Side-chain recognition between a minibinder and a DUF7674 protein

The surface covered by the binder is a mostly helical face of a DUF7674 domain-containing protein from Hyphomicrobiales. It runs from an aromatic patch, across a middle region of mixed polarity, to an acidic loop. A 76-residue minibinder lays its first and third helices against it.

Target sequence: MVEPPITREDMFAPLLAADESFRPLWSAFLEEWADEAELPLYIALHALDEHIQEYLEAGRNEKLDAIFSVVERWHLHGDHYVRVAATVGLLEGLQNRLGAKPDKMAALERRLGPDCRRWWKRLNRFWQGDTDALSGLADRPSSP

Starting binder sequence: MTKEELIEKLKKLKEYAYFVADYAPELVDELEEEFEEFEEDYEEFKEENPDSEIIEIIELFNKEEIKSYLKYIARK

The two are predicted to dock like this:
């Protein structure tokens, strides 16, 4: 089955469909940045990281599963921008927020899809000194 | 400078950006100076190591993440 790649313009539509509770944050982001020619989407990803952390703290695993099903699609079917943003934006922001909370780090990792979890682990190795760990991040879609 | 030293500088810059964004937005000018210093070191690294695979990855961090945080902080 061949689908068109998910683009920076399209990536948040399936997220909103998976979790309508993010819509107020998305609407606020669009309103604040409406005057920019190029939306700084990493800011919206930062807001999504906080939203995910709130679900994690509240034990809302069904919400986490729905969101990370979308993130798995970003890694598997996204264009260059979307694949990089999923790892360098979303996953890195989560690691920064949860770095001092190892039980929450482990709990979140269990909710990630398989390809997302692979990049989560590679991102950790990269910052630990394995400078080759992120090779191929944006070069081509991953196979499950 | 080695790629490991450059990556360590990038790591510290990103940690500083998170700190300024969350706790000390009044330090945005100092963050911008640190980013400019990192960019100078990175340009020198590229001249000395034009075929390094780490260049693609660092460009992604520099272009999108740090620049987005600078815009975010400037609006707070």
């Amino acid at each position: 089955m061949v689908e068109p790649p998910i683009t920076r313009e399209d990536m948040f539509a399936p997220l909103l469909a998976a979790d309508e509770s993010f819509r107020p944050l998305w609407s606020a982001f669009l309103e604040e940045w409406a005057d920019e020619a190029e939306l700084p989407l990493y800011i919206a990803l930062h807001a999504l990281d906080e939203h995910i952390q709130e679900y994690l703290e509240a034990g809302r695993n069904e919400k986490l599963d729905a969101i990370f099903s979308v993130v798995e699609r970003w890694h598997l079917h996204g264009d260059h921008y979307v694949r990089v943003a999923a790892t360098v934006g979303l996953l890195e922001g989560l690691q920064n927020r949860l770095g001092a909370k190892p039980d929450k780090m482990a709990a979140l990792e269990r909710r990630l899809g398989p390809d997302c979890r692979r990049w989560w682990k590679r991102l950790n190795r990269f910052w630990q000194g394995d400078t080759d760990a992120l090779s191929g991040l944006a070069d081509r879609p991953s196979s499950p | 400078m080695t790629k490991e030293e450059l990556i360590e500088k990038l790591k510290k810059l990103k940690e500083y950006a998170y700190f300024v964004a969350d706790y000390a937005p009044e330090l945005v000018d100092e963050l911008e100076e640190e980013f400019e210093e990192f960019e100078e070191d990175y340009e020198e690294f590229k001249e000395e190591n034009p075929d390094s695979e780490i260049i693609e990855i660092i460009e992604l961090f520099n272009k999108e993440e740090i620049k987005s945080y600078l815009k975010y902080i400037a609006r707070k």

The structures, and whether binding rises or falls with each change, come from computation and have not been checked by experiment. Each step starts from the best design so far, and all substitutions are in the binder.

1. E65->R ranks higher than the starting design and is carried forward. On helix 3, the glutamate rests against target Y42, close to the like charge of target E92. Arginine instead lies against target G89 and hydrogen-bonds to the backbone of V88 and G89. Relief of repulsion and the new bonds probably both help.

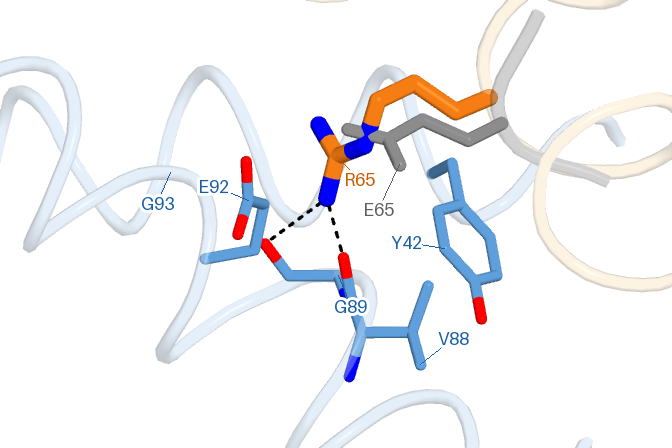
E65->R, with the old side chain gray, the new one orange, and target Y42, V88, G89 and E92 blue. The close-ups each come from a single predicted structure, whose polar contacts are dashed; the text counts only contacts that most of the models share.

2. K3->E/E64->K scores about level with the best design so far and is not kept. Position 3, on helix 1, retains its hydrogen bond to target T131 but loses a salt bridge to D132. On helix 3, the new lysine pairs with target E38 while approaching the positive R8. Gains and losses may cancel.

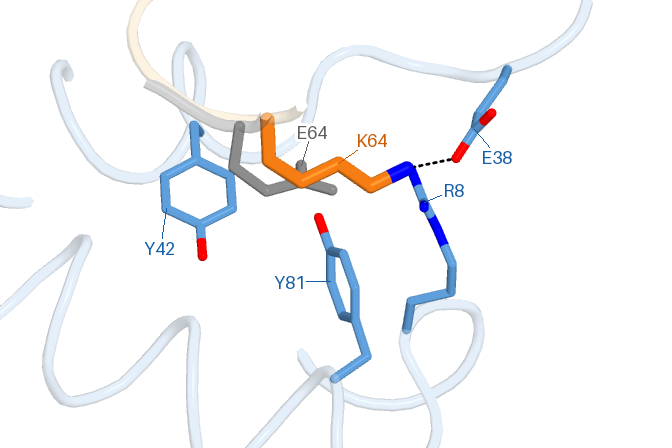
E64->K with target R8, E38, Y42 and Y81.

3. With E64->K/S68->Q, computed binding goes up, and both substitutions stay. The serine on helix 3 touches target I43, whereas the longer glutamine reaches P40 and Y42 and hydrogen-bonds to the Y42 backbone. Position 64 gives up most of its contact with target Y42 and Y81. Glutamine looks the likelier contributor, though it is not tested alone.

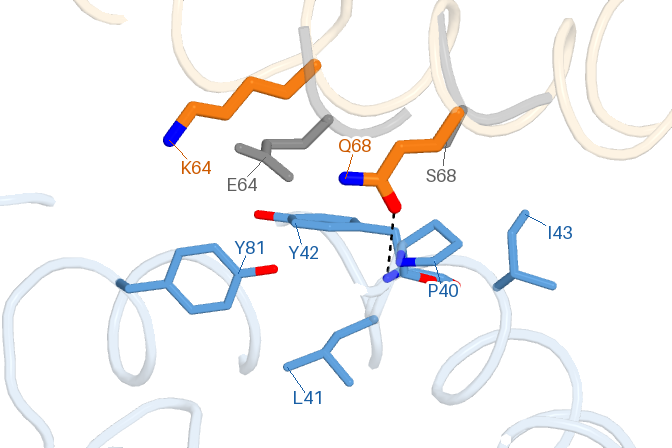
S68->Q and E64->K with target P40, Y42, I43 and Y81.

4. L10->K/Y18->R/K71->A ranks far lower. No reliable complex emerges, so only the former contacts can be read: binder L10 against target W127, binder Y18 against target G93 and N96, and binder K71 against target W33 and paired with E36. Disturbing any of these could be responsible.

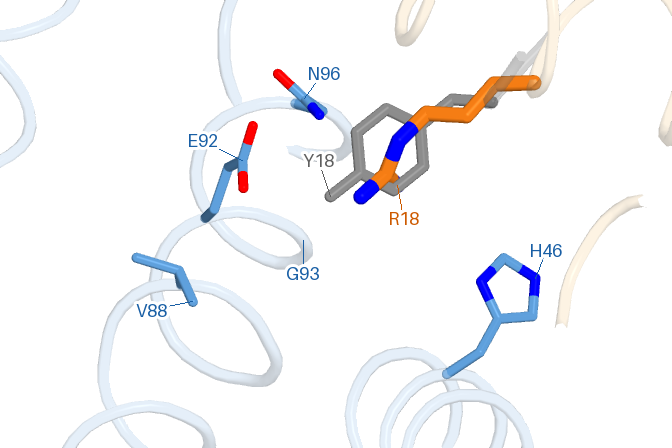
Y18->R with target E92, G93 and N96.

5. K11->R/D22->T scores below the best design so far. Both sites are on helix 1. Arginine leans on target W127 as lysine does, but threonine loses the aspartate's hydrogen bond to target H46 and salt bridge to R97. Binder Y18 also leaves target G93. The missing carboxylate is a plausible cause, although the pair cannot be separated.

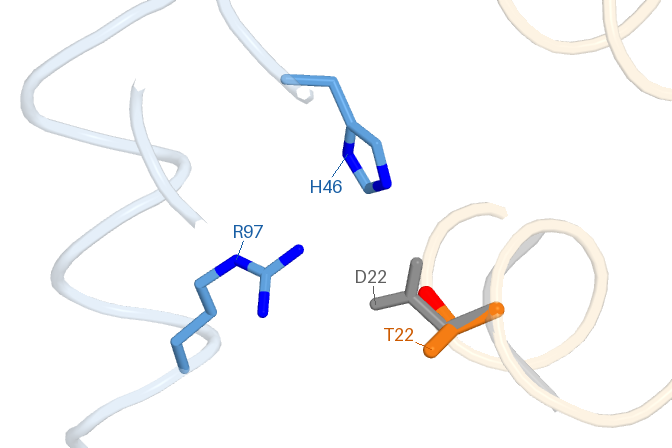
D22->T with target H46 and R97.

6. Computed binding goes down sharply with K11->L/K14->L/Y72->Q. Position 11 still meets target W127, and position 72, on helix 3, still meets target W33 and I43. The clearest change is at position 14 on helix 1, where leucine cannot form lysine's salt bridge to target E92 and only grazes W127. This suggests that the acid needs a positive partner.

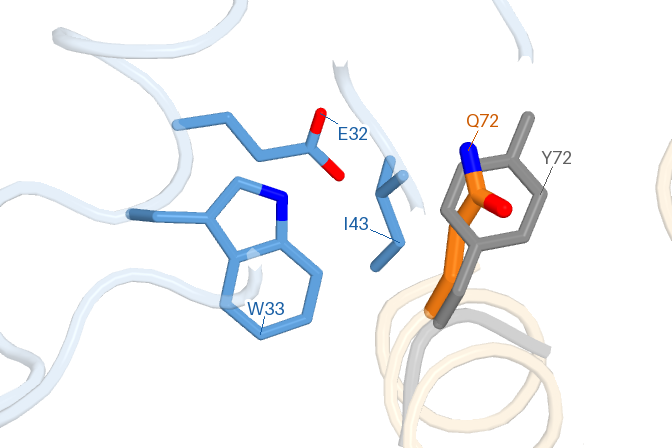
Y72->Q with target E32, W33 and I43.

7. K11->F/R65->D scores far below the best design so far. Aspartate keeps contact with target Y42 but loses the backbone bonds to V88 and G89, and it returns negative charge to the region of E92. Phenylalanine touches target W127, while binder L10 and K14 lose contact with that ring. Either disturbance may contribute.

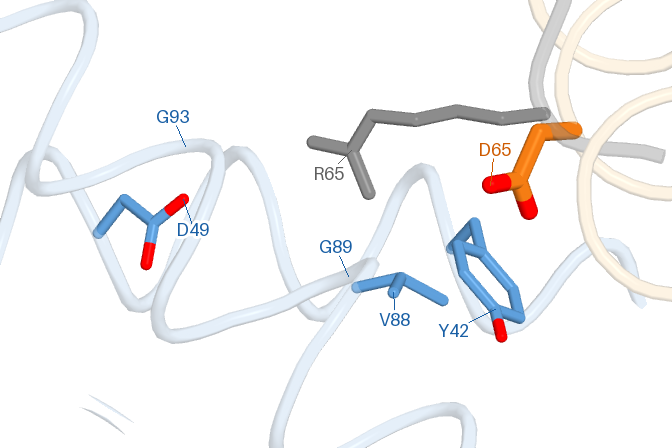
R65->D with target Y42, V88 and G89.

8. L10->W/F61->Y ranks lower. Tryptophan on helix 1 reaches target F126 as well as W127. On helix 3, however, tyrosine keeps only target V88, losing phenylalanine's contacts with E92 and W127, and binder I57 parts from target F126. Extra bulk or an added hydroxyl may fit this nonpolar cluster poorly.

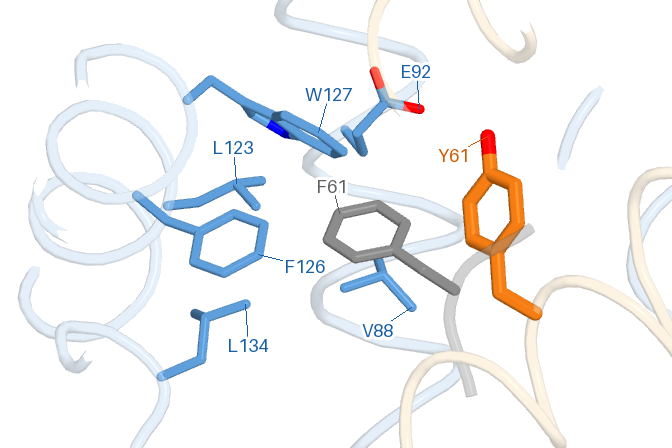
F61->Y with target V88, E92, F126 and W127.

9. For K3->L/Y18->R/R75->I, computed binding goes down steeply. Leucine cannot supply lysine's hydrogen bond to target T131. Arginine at 18 abandons target G93 and N96 and merely brushes R97. Isoleucine, at the end of helix 3, stays on target W33 but loses the salt bridges to D35 and E36 and the backbone bond to E32. With polar contacts lost at every site, no single substitution can be blamed.

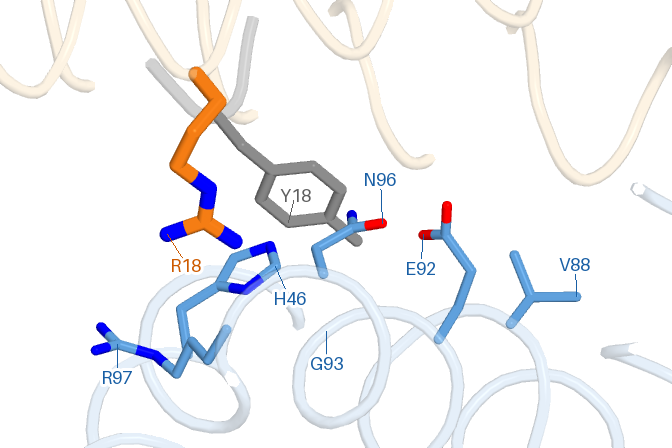
Y18->R with target G93, N96 and R97.

10. E53->Y/Y72->M/R75->V scores below the best design so far. On helix 3, tyrosine replaces an acid near target D132 and bonds to the backbone of T131 and D132. Methionine keeps target I43 but trades W33 for H46, and valine forfeits arginine's salt bridges to the acidic loop. The losses at that end apparently outweigh any gain at position 53.

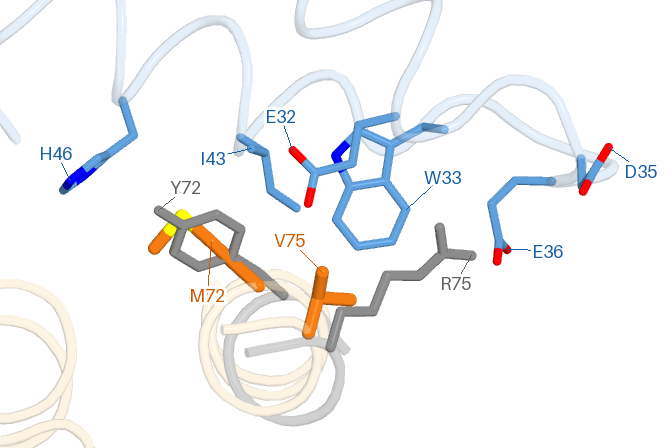
R75->V and Y72->M with target W33, D35, E36, I43 and H46.

11. K14->R/E53->P/R65->N scores above the best design so far, and all three substitutions are carried forward. Arginine at 14 preserves the salt bridge to target E92 and the contact with W127, and adds a bond to the V88 backbone. Position 65 gives up its bonds to target V88 and G89, with asparagine resting on Y42. Proline makes no lasting contact but removes a like charge near target D132. Binder Y18 moves its hydrogen bond from target G93 to E92. One arginine seems to take over part of the other's role, although the credit cannot be divided.

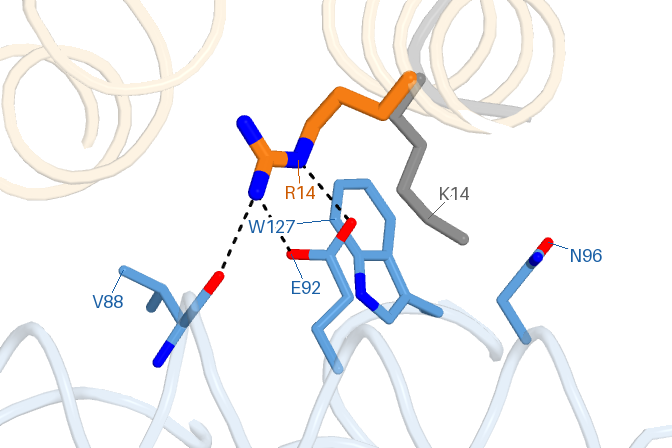
K14->R with target V88, E92, N96 and W127.

12. I7->V ranks lower. At this helix 1 position, both side chains touch target F126, W127 and T131, so the contacts alone do not explain the result. Valine, one carbon smaller, may fill the space less snugly.

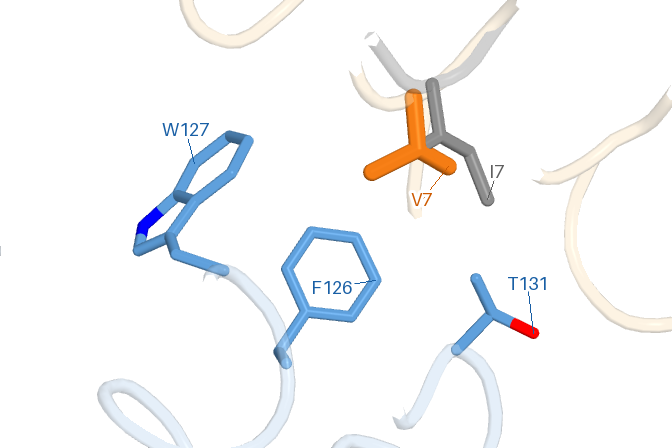
I7->V with target F126, W127 and T131.

13. With K3->N, computed binding goes down by a large margin. The shorter, neutral asparagine still touches target T131 but no longer hydrogen-bonds to it, and binder F61 loses contact with target L123. Lysine's reach may matter, though these changes seem modest for so large a drop.

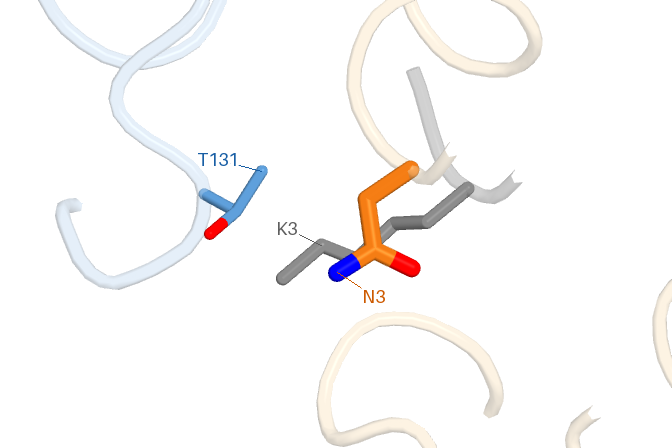
K3->N with target T131.

14. D22->E ranks far lower. Glutamate keeps the salt bridge to target R97, but loses the hydrogen bond to H46 and comes near the negative E50. Binder R14 and Y18 also lose their hydrogen bonds to target V88 and E92, respectively. Since the charge is unchanged, the extra methylene probably misplaces the carboxylate and unsettles its neighbors.

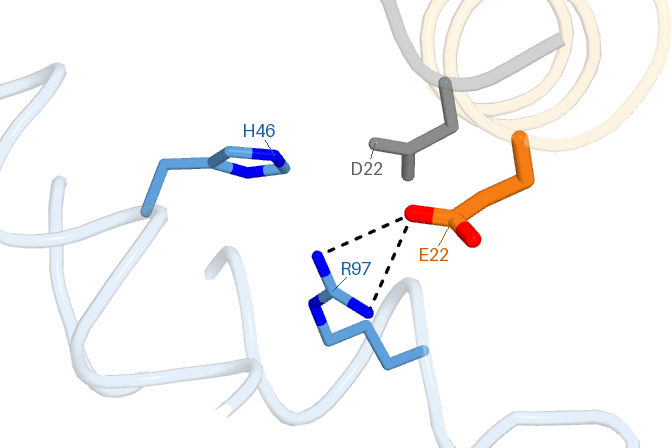
D22->E with target H46 and R97.

15. K3->N/I54->L leaves computed binding about unchanged and is not kept. Asparagine again lacks the hydrogen bond to target T131, while leucine on helix 3 keeps target F126 and loses T131. Leucine appears to offset the large penalty of step 13, for no reason evident in the contacts. The bond from position 3 is therefore not always required.

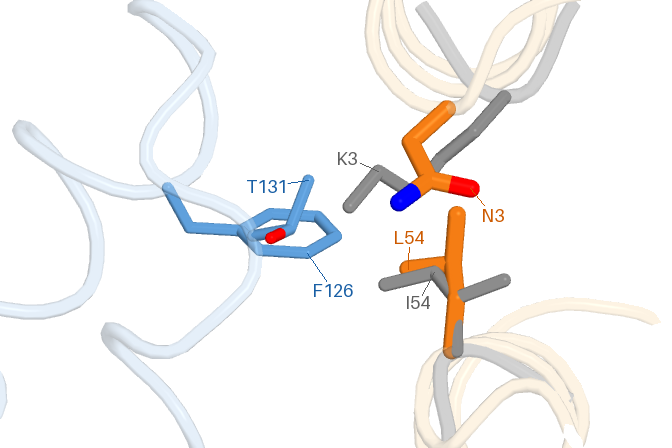
I54->L and K3->N with target F126 and T131.

16. E4->Q/L60->A scores below the best design so far. Glutamine gives a previously unengaged helix 1 position a bond to the backbone of target G129. On helix 3, alanine touches target V88 but loses leucine's contacts with V84 and L137, and binder K3, R14 and Y18 all lose hydrogen bonds. Removing the leucine may let the binder settle differently.

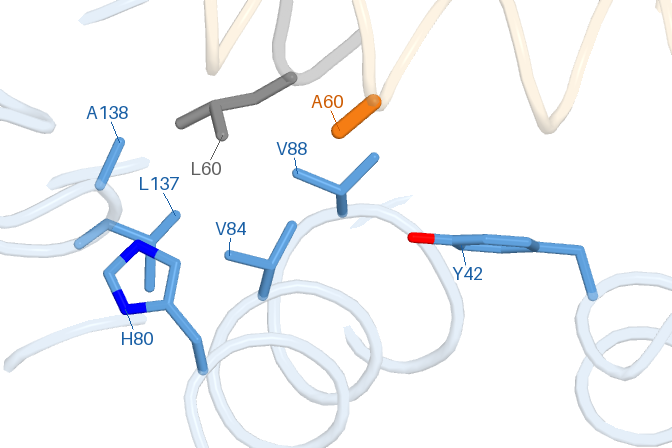
L60->A with target V84, V88 and L137.

17. Computed binding goes down with E39->M/K67->Q. Neither position, on helices 2 and 3 respectively, holds a steady contact with the target before or after. Binder F61 loses target L123 and binder Q68 loses target I43, so the effect may be indirect, but its cause is unclear.

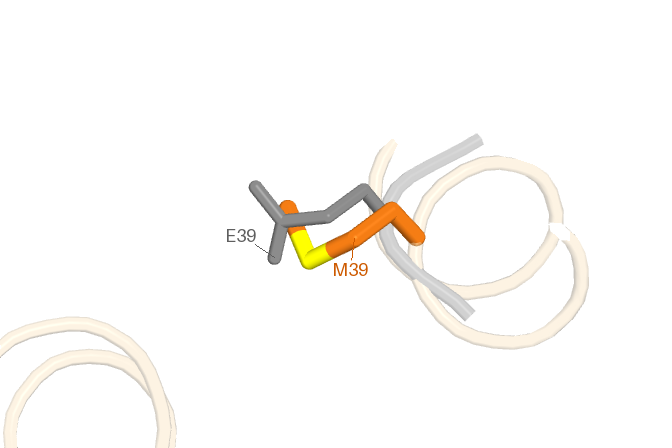
E39->M, with no target residue near enough to be drawn.

18. I54->L/K67->Q ranks lower. Leucine meets target F126 and T131 as isoleucine does, and position 67 remains unengaged. Elsewhere, binder K3 leaves target T131 and binder Y18 loses its bond to target E92. K67->Q is shared with step 17, which casts suspicion on it without isolating it.

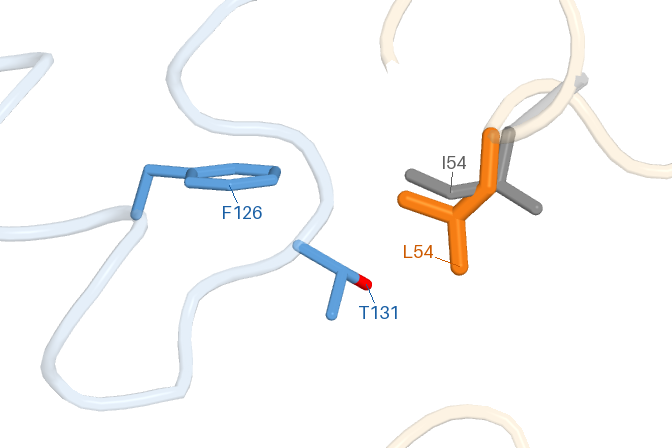
I54->L with target F126 and T131.

The best design overall is that of step 11, which differs from the start by K14->R/E53->P/E64->K/E65->N/S68->Q. It ranks far higher than the starting design, and its interface is predicted with confidence.

Final binder sequence: MTKEELIEKLKKLREYAYFVADYAPELVDELEEEFEEFEEDYEEFKEENPDSPIIEIIELFNKKNIKQYLKYIARK

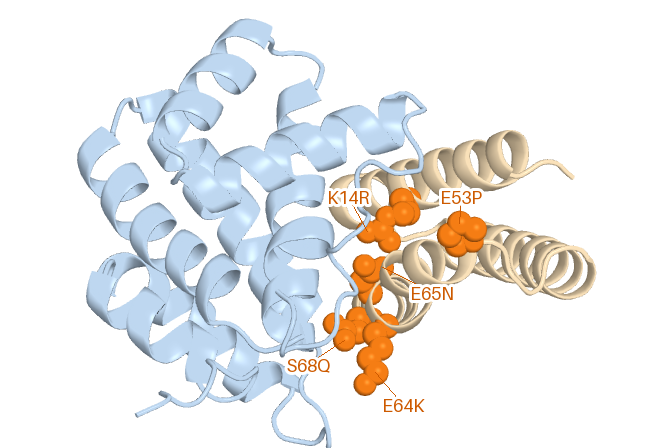
The final complex, with the target pale blue, the binder pale orange, and side chains that differ from the start as orange spheres.

At the target's aromatic patch, F126 and W127, and nearby V84 and V88, the predictions favor closely fitted nonpolar side chains: binder I7, L10, I54, I57, L60 and F61. In the middle, they favor a positive residue at binder position 14 and tyrosine at 18 to engage target E92, with aspartate at 22 linking target H46 and R97. Toward the acidic loop, the preferred binder has Q68 bonded to the target's Y42 backbone, Y69 and Y72 over target I43, and positive K71 and R75 lying on target W33 and meeting the loop's acids. At the opposite edge, lysine is the safer choice at binder position 3.

The predictions argue against an acid at binder position 65, a longer acid at 22 and a smaller side chain at 7. Less certainly, because those substitutions come in combinations, they also disfavor removing the positive charge at 14 or 75, enlarging 10 and 61, trimming 60, and replacing the tyrosine at 18.